The binder covers a surface of an archaeal radical SAM domain protein made up of an exposed β-strand, the loops and helices around it, and the target's N-terminal segment. It is a 67-residue minibinder that lays one of its own strands along the target strand, with helices reaching the neighbouring surface.

Target sequence: MWNLRPDAIAVWKNPVVRERLSWYYKVMNDDMPAKFIICKKIHVDYDKDADLKELWKIHDEKSKVFNEFLEAVKDGKIDIEKIPDASPNFLDLKVDIAYRILESCEFCERKCGVNRAKGEVGVCGVKWPNVHSYFHHYGEEAPLVPSGTIFYGGCNFKCVFCQNHDISQEYPNDGEVVDAKKLASIQEELRLTGARNINHVGGDPTPNLHVILESFKYLNVNVPQLWNSNMYCSVETMKLLREVIDIWLPDLKYGNDRCAERLSLVKNYWSVVTRNIKWAHDWSDIIIRHLVLPNHLECCTKPVLKWIAENCPRALVNIMEQYRPLFKVLKYPEKYKDIARRPTIEEMEEAYKYARDLGIVYEPVS

Starting binder sequence: SEFEEGRRRMKEYLDLFREFYEDVMRDGEEYPSYRFEFDGNVRKFFTKRAVRFFYEGLADSFERRYG

Predicted complex (target, then binder):
Amino acid sequence: MWNLRPDAIAVWKNPVVRERLSWYYKVMNDDMPAKFIICKKIHVDYDKDADLKELWKIHDEKSKVFNEFLEAVKDGKIDIEKIPDASPNFLDLKVDIAYRILESCEFCERKCGVNRAKGEVGVCGVKWPNVHSYFHHYGEEAPLVPSGTIFYGGCNFKCVFCQNHDISQEYPNDGEVVDAKKLASIQEELRLTGARNINHVGGDPTPNLHVILESFKYLNVNVPQLWNSNMYCSVETMKLLREVIDIWLPDLKYGNDRCAERLSLVKNYWSVVTRNIKWAHDWSDIIIRHLVLPNHLECCTKPVLKWIAENCPRALVNIMEQYRPLFKVLKYPEKYKDIARRPTIEEMEEAYKYARDLGIVYEPVS
Amino acid sequence: SEFEEGRRRMKEYLDLFREFYEDVMRDGEEYPSYRFEFDGNVRKFFTKRAVRFFYEGLADSFERRYG
């Protein structure tokens, strides 16, 4: 077997990785159905034109049915392959809700309220969902490789150091516009040519929630769905994602709101992002990313690692050393002089030591 | 060793992609998409900027991992 990343095979010999990513591992190997497939088996009788409040009530009731169904699948009490897709089903409801929310957009906590169904643009910059590239990504965390990665244009953050600033901020609409069927065909190509998962990323996948959910209606292969996001998602978005995401790859960038406001131009960062990461941790398999910024160990790295240890004990953590001053940091180095360099070896070792002292498992994914 | 074999194969990949990248950037025309395959794995790009971004990331990853 050709392998650009031999650790992508070896990592599964680690019993902690096998335990903490067990659902993902089984879906990846076709031993369990991805959650979006399970959604299609759950009949939901609803009026697509009903009040959004009524649709949410039905959704929340069916979330409980989904949880029961999922446990029965895990226990071998249900053979999902013997159950025909329902019509209408729980995925249909999620898609209809997402398109209703799109008309006064509240997909993320910026809650711009613009009518994106008519091509109006919020902070994320996305006019129509578009893909800049997709490929088998060999640079991801070892359990995820090869990752079937889809790079969506646009992002709800304005990170001054963004490594993807081209597609996230400068040219958010330059990609190929996709509808649900095209996006499903991309996912099928990635899976059938060797991807272990579908990695929704970009800028950030959140502006494309509606077309991502809708694509699952046309997706005829079993593949884990991976949400790779800054997690500045609304409660509504998190509820829609809960039953379709098999593994989460959230960023926890900052230890406080002051750094988030300065470096990403977002408010209420800590409360929103930790709420969502805690939920994702409680619901699903998770690898948390923390990008170490120079001079930010006390204000960000240590509070982040402490919070993870206390609230997300099943998480694997990628403590990332890859930060480089780019984008606005290069343009305004005096304004951003605290991050106008890479982290030092000493800073990285201090972060690793702090994580070890907290009992955080980071080596298999870092 | 597995490490040395992994390095050799990643170097082969990087060298082949560099040739593709250079061809894409040398060509003055913008196409609807750009496709690169290596060992059965697909790479699809809808802009020259996406090709450049991937190449720069691949080179950096190689240096970080294999020096």
């Amino acid at each position: 077997m050709w392998n650009l990343r031999p650790d992508a095979i070896a990592v599964w010999k680690n019993p902690v990785v096998r335990e903490r990513l067990s659902w993902y591992y089984k879906v990846m190997n076709d031993d369990m159905p991805a959650k979006f497939i399970i959604c299609k088996k759950i009949h939901v009788d609803y009026d697509k034109d009903a009040d959004l409040k009524e649709l949410w009530k039905i959704h929340d009731e069916k979330s409980k049915v989904f949880n029961e169904f999922l446990e029965a699948v895990k226990d071998g009490k249900i053979d999902i392959e013997k159950i025909p897709d329902a019509s209408p089903n729980f995925l249909d409801l999620k898609v209809d809700i997402a398109y209703r929310i799109l008309e006064s957009c509240e997909f993320c906590e910026r809650k711009c309220g613009v009518n994106r169904a008519k091509g109006e643009v919020g902070v994320c910059g996305v006019k129509w969902p578009n893909v800049h590239s997709y490929f088998h990504h060999y640079g991801e965390e070892a359990p995820l490789v090869p990752s079937g990665t889809i790079f969506y244009g646009g992002c709800n953050f304005k990170c001054v150091f963004c490594q993807n600033h081209d597609i996230s901020q400068e040219y958010p609409n330059d990609g190929e516009v996709v509808d649900a069927k095209k996006l499903a065909s991309i996912q099928e190509e990635l899976r059938l040519t060797g991807a272990r998962n579908i990695n929704h990323v970009g800028g950030d996948p959140t502006p494309n929630l509606h077309v991502i959910l809708e694509s699952f209606k046309y997706l005829n292969v079993n593949v884990p769905q991976l949400w790779n996001s800054n997690m500045y998602c609304s409660v509504e978005t998190m509820k829609l994602l809960r039953e379709v995401i098999d593994i989460w790859l959230p960023d926890l960038k900052y230890g406080n709101d002051r750094c988030a406001e300065r470096l990403s131009l977002v408010k209420n960062y800590w409360s929103v992002v930790t709420r969502n990461i805690k939920w994702a941790h409680d619901w699903s398999d998770i690898i948390i990313r923390h990008l170490v910024l120079p001079n930010h160990l006390e204000c960000c790295t240590k509070p982040v690692l402490k919070w993870i240890a206390e609230n997300c004990p099943r998480a694997l953590v990628n403590i990332m050393e890859q930060y480089r001053p780019l984008f606005k940091v290069l343009k305004y180095p005096e304004k951003y002089k605290d991050i106008a360099r890479r982290p030092t070896i000493e800073e990285m070792e201090e972060a690793y030591k702090y994580a070890r002292d907290l009992g955080i498992v980071y080596e298999p994914v870092s | 060793s597995e490490f040395e074999e992994g390095r050799r194969r990643m170097k082969e990949y990087l060298d082949l992609f560099r040739e593709f990248y250079e061809d894409v950037m040398r060509d003055g025309e913008e196409y609807p998409s750009y496709r690169f395959e290596f060992d059965g794995n697909v790479r699809k790009f809808f802009t020259k900027r996406a090709v450049r971004f991937f190449y720069e990331g691949l080179a950096d990853s190689f240096e970080r991992r294999y020096g």

Each round compares one substitution with the running best, which is initially the starting binder. All structures, and all gains, losses and neutral effects, are computed rather than measured.

## Round 1: p.Asp39Pro

Predicted affinity decreases with p.Asp39Pro, so the starting binder remains the running best. Asp39, in a binder loop, only grazes target Trp2, and the proline variant cannot be placed on the target with confidence. Proline may restrict the loop unfavourably, but there are no reliable contacts to confirm this.

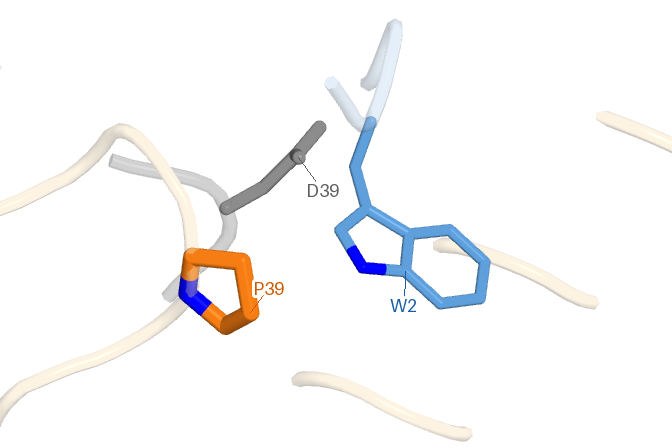
The p.Asp39Pro substitution near target Trp2, with the old side chain in gray, the new one in orange and the target in blue. Only one of the repeated predictions is pictured each time, with dashes for its possible hydrogen bonds; the text follows the consensus of the predictions, so the two can differ.

## Round 2: p.Arg43Phe

The modelled interface improves greatly with p.Arg43Phe, which is carried forward. On the binder's second strand, Arg43 lies against target Phe135 and His136 and hydrogen-bonds to the His136 backbone. Phe43 keeps only the Phe135 contact, and some contacts elsewhere also disappear. The gain may therefore reflect contact quality: a nonpolar ring probably suits the surroundings of Phe135 better than a charged group that must shed water.

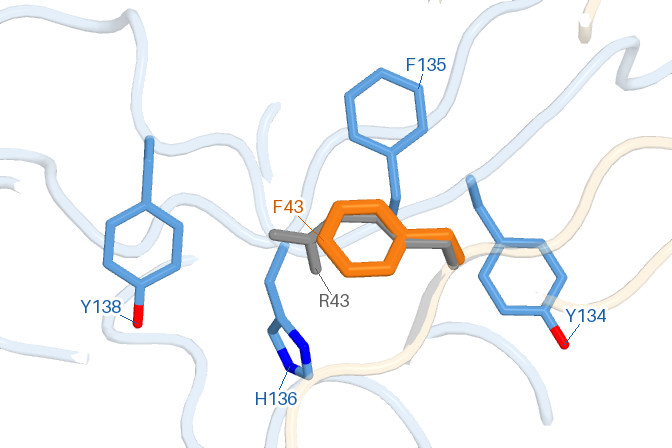
The p.Arg43Phe substitution with target Tyr134, Phe135, His136 and Tyr138.

## Round 3: p.Asn41Arg

The substitution p.Asn41Arg is predicted to boost binding and joins the running best. Binder loop residue Asn41 touches target Met1, His136 and Tyr138, hydrogen-bonding to the histidine and tyrosine. Arg41 retains the His136 packing and the Tyr138 bond, and adds hydrogen bonds to the backbone of target Thr193 and Gly194. Its longer reach and ability to donate to backbone carbonyls plausibly explain the gain.

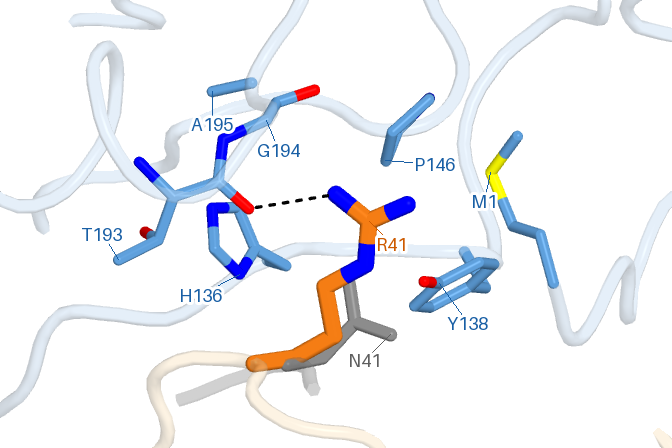
The p.Asn41Arg substitution among target Met1, His136, Tyr138, Thr193 and Gly194.

## Round 4: p.Lys44Val

With p.Lys44Val, predicted affinity is essentially unchanged, and the binder keeps lysine. Either residue on the second strand pairs with the backbone of target Tyr134 and rests against that tyrosine, although binder Val42 loses touch with target Thr193 in the variant. The positive charge appears dispensable here.

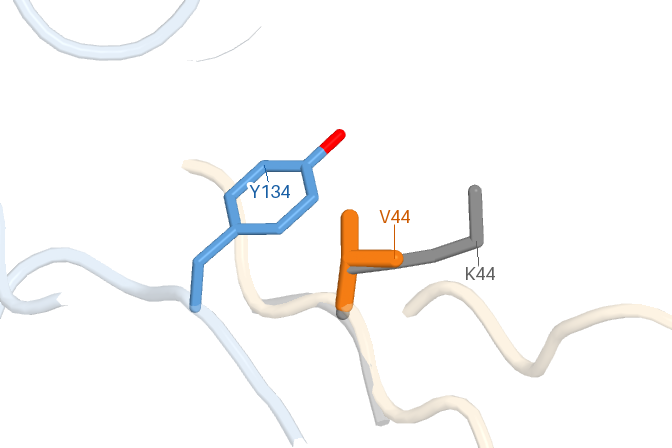
The p.Lys44Val substitution beside target Tyr134.

## Round 5: p.Thr47Tyr

Introducing p.Thr47Tyr is expected to hurt, and threonine stays. Thr47, in the loop after the binder's second strand, touches target Asp174. Tyrosine keeps this contact and adds packing and a hydrogen bond with target His132. These added contacts do not explain the decline, though fitting a bulky ring here may carry a cost.

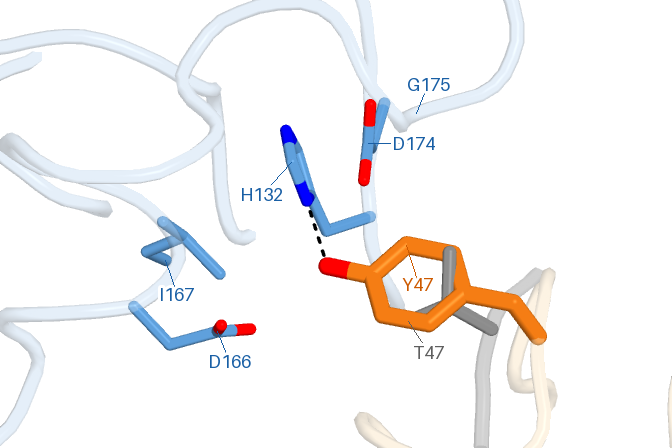
The p.Thr47Tyr substitution near target His132, Asp166 and Asp174.

## Round 6: p.Tyr66Met

The modelled interface deteriorates with p.Tyr66Met, which is set aside. Neither residue, at the end of the binder's second helix, makes a persistent target contact. Nearby, binder Arg64 loses its contact with target Gln322, but the cause of the decline is unclear and may lie within the binder's own fold.

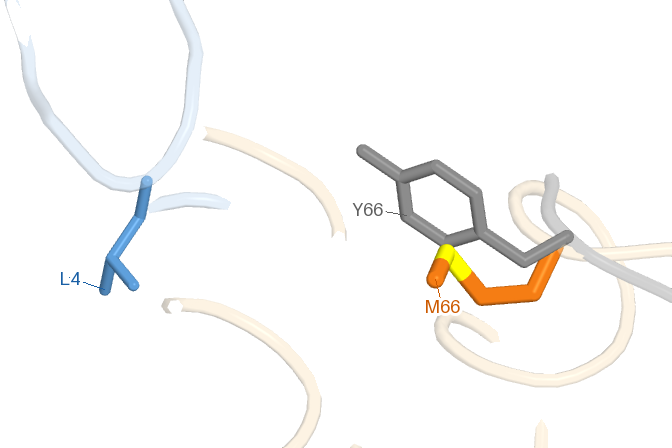
The p.Tyr66Met substitution shown with target Leu4.

## Round 7: p.Arg9Lys

The substitution p.Arg9Lys is predicted to diminish binding, so arginine is retained. In the binder's first helix, Arg9 only brushes target Asn3 and Leu4, whereas lysine settles against both. The charge is conserved, and the closer packing does not account for the result.

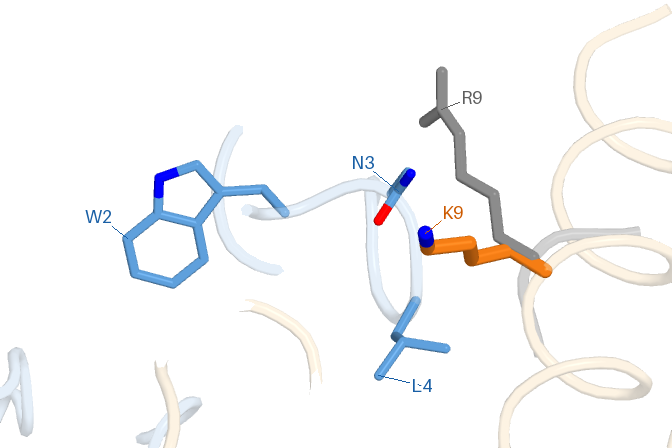
The p.Arg9Lys substitution next to target Trp2, Asn3 and Leu4.

## Round 8: p.Phe43Trp

Predicted affinity decreases with p.Phe43Trp, and the running best keeps Phe43. Tryptophan preserves the contact with target Phe135 and extends to Tyr138, but binder Val42 and Arg64 lose their contacts with target Thr193 and Gln322, respectively. Together with round 2, this suggests a site suited to a compact nonpolar ring, where the larger indole disturbs the fit.

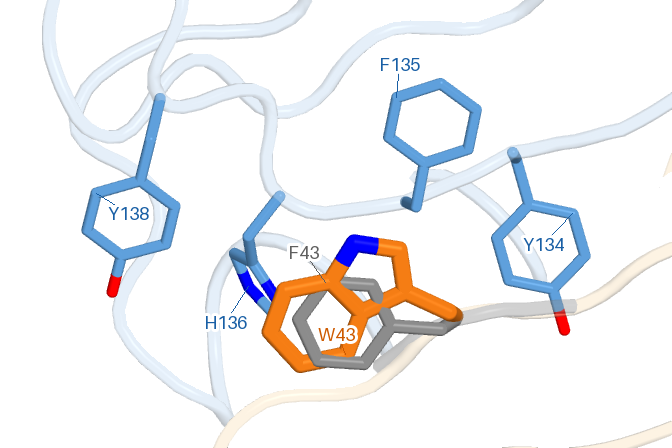
The p.Phe43Trp substitution with target Tyr134, Phe135, His136 and Tyr138.

## Round 9: p.Arg41Leu

With p.Arg41Leu, the modelled interface deteriorates sharply, so Arg41 stays. Leucine lies against target His136 and Tyr138 but cannot reproduce arginine's hydrogen bonds to Tyr138, Thr193 and Gly194. Binder Val42 also loses its backbone bonds to target His136 and its contact with Thr193. The order of arginine, asparagine and leucine suggests that hydrogen bonding, especially with long reach, secures this end of the strand.

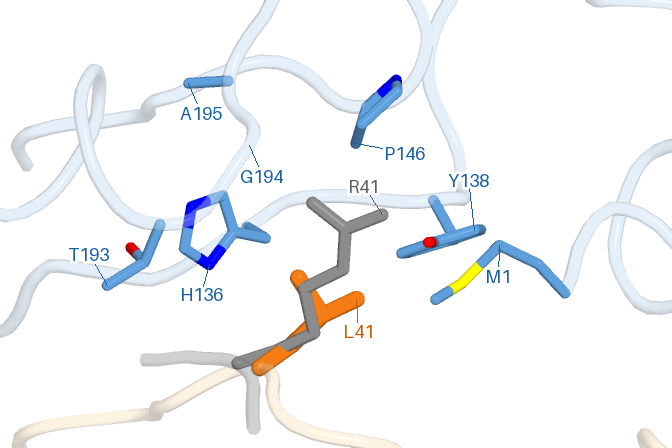
The p.Arg41Leu substitution among target His136, Tyr138, Thr193 and Gly194.

## Round 10: p.Val42Ser

A large decrease in predicted affinity follows p.Val42Ser, which is not kept. On the binder's second strand, Val42 nestles among target Tyr134, His136, Glu189, Leu190 and Thr193, while its backbone hydrogen-bonds to His136. Serine makes only glancing contact with His136 and Glu189. A smaller, polar side chain probably leaves this pocket underfilled and loosens the strand pairing.

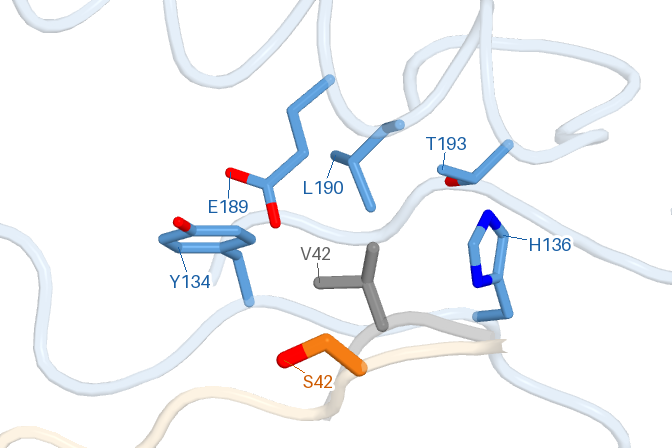
The p.Val42Ser substitution amid target Tyr134, His136, Glu189, Leu190 and Thr193.

## Round 11: p.Phe53Ser

The effect of p.Phe53Ser is expected to be about neutral, and the running best is unchanged. Phe53, in the binder's second helix, leans on target Asn164, whereas serine hydrogen-bonds to target Asp166. Binder Thr47 and Arg64 lose their contacts with target Asp174 and Gln322, respectively. On this polar patch, the new bond may offset the lost packing.

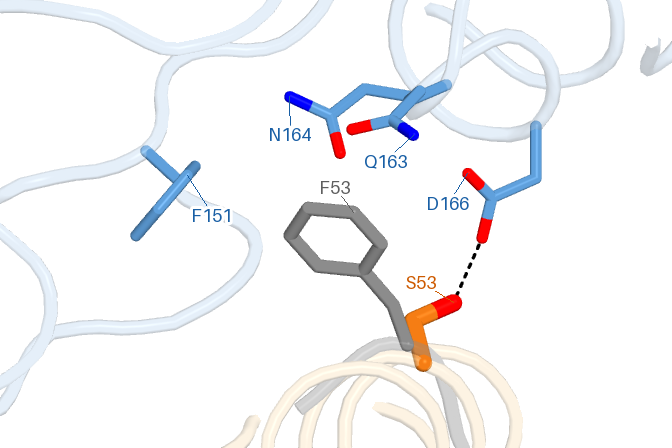
The p.Phe53Ser substitution near target Phe151, Gln163, Asn164 and Asp166.

## Round 12: p.Phe38Ile

Introducing p.Phe38Ile is predicted to diminish binding, so phenylalanine remains. Binder loop residue Phe38 rests against target Trp2. Isoleucine instead touches target Met1, as binder Tyr13 now does, and binder Arg64 parts from target Gln322. The smaller aliphatic side chain may cover the target's N-terminal segment less well than a ring.

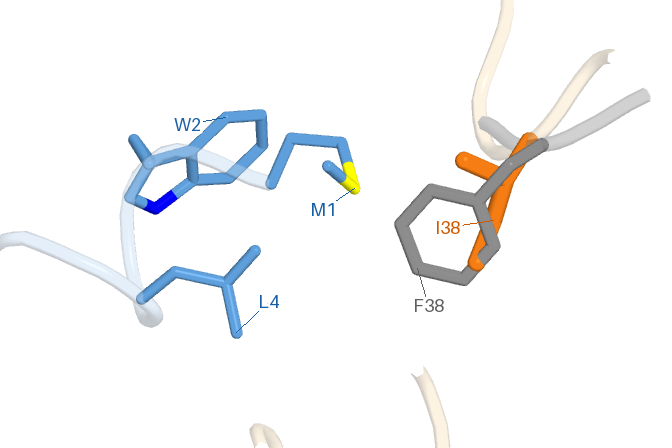
The p.Phe38Ile substitution beside target Met1, Trp2 and Leu4.

## Round 13: p.Ser61Phe

Predicted affinity increases with p.Ser61Phe, giving a new running best. Ser61, in the binder's second helix, has no lasting target contact. Phenylalanine reaches target Arg5 and Gly139, and binder Met10 also gains contact with Arg5. The ring probably covers previously unused surface, since arginine's hydrocarbon stem and glycine's exposed backbone can both accommodate aromatic packing.

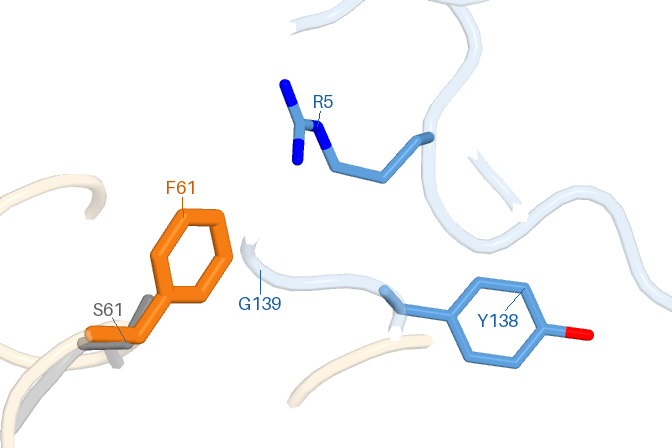
The p.Ser61Phe substitution with target Arg5, Tyr138 and Gly139.

## Round 14: p.Lys44Gly

The substitution p.Lys44Gly is expected to hurt severely and is not adopted. Glycine keeps the backbone hydrogen bond to target Tyr134 but loses lysine's packing against it. Binder Val42 also loses its Tyr134 contact and its backbone pairing with target His136, while binder Met10 leaves target Arg5. Because valine is tolerated, position 44 seems to need a side chain that covers the tyrosine and limits strand flexibility.

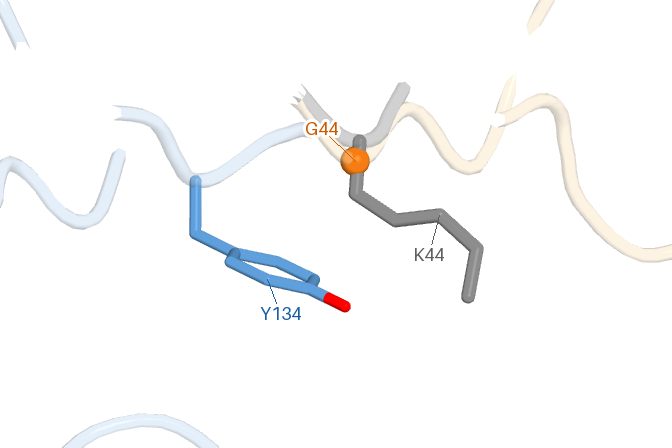
The p.Lys44Gly substitution beside target Tyr134.

## Round 15: p.Phe45Leu

The modelled interface deteriorates greatly with p.Phe45Leu, so Phe45 stays. From the binder's second strand, phenylalanine spans target Ser133 and Phe135, while leucine reaches only Ser133. Binder Val42 loses packing with target Tyr134 and His136, and binder Met10 with target Arg5, although binder Arg41 gains packing with target Gly194. Aromatic contact with Phe135 likely helps seat the whole strand.

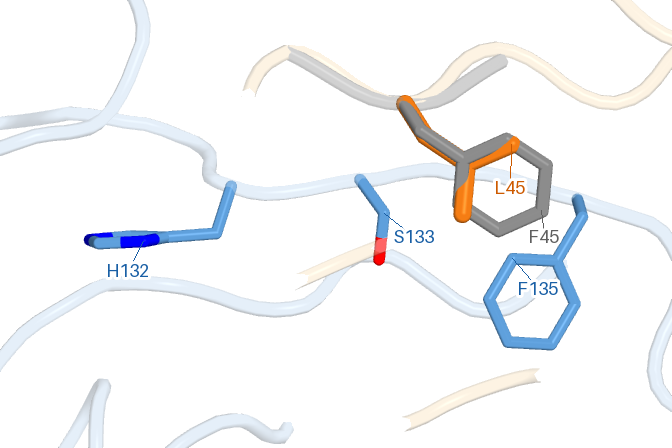
The p.Phe45Leu substitution near target His132, Ser133 and Phe135.

## The overall best design

The best design in the series carries p.Asn41Arg/p.Arg43Phe/p.Ser61Phe. Its interface is modelled with confidence, and its predicted affinity is far above that of the starting binder.

Final binder sequence: SEFEEGRRRMKEYLDLFREFYEDVMRDGEEYPSYRFEFDGRVFKFFTKRAVRFFYEGLADFFERRYG

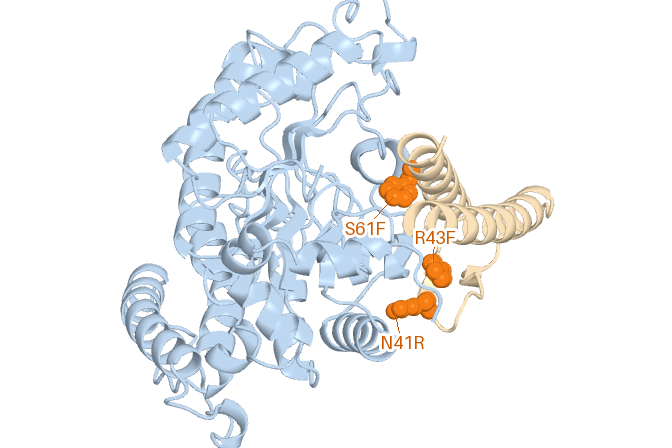
The final complex, with the target in pale blue, the binder in pale orange and the p.Asn41Arg/p.Arg43Phe/p.Ser61Phe side chains as orange spheres.

## What this target wants from a binder

The predictions favour an interface centred on binder positions 41 to 45, running along the target strand from His132 to His136. Position 41 does best with arginine, a long hydrogen-bond donor that reaches the backbone of target Thr193 and Gly194. Position 42 calls for a nonpolar residue such as valine in the pocket between the target's strand and helix. Phenylalanine is preferred at both 43 and 45, against target Phe135, while 44 accepts lysine or valine against target Tyr134. Away from the strand, phenylalanine at 61 adds useful packing, and 53 tolerates either phenylalanine or serine.

The predictions most strongly disfavour leucine at binder position 41 or 45, serine at 42 and glycine at 44. They also weigh against tryptophan at 43, tyrosine at 47, proline at 39, isoleucine at 38, lysine at 9 and methionine at 66. Several of these add contacts, so the predictions appear to favour side chains that match the size and chemistry of their site over those that simply touch more of the target.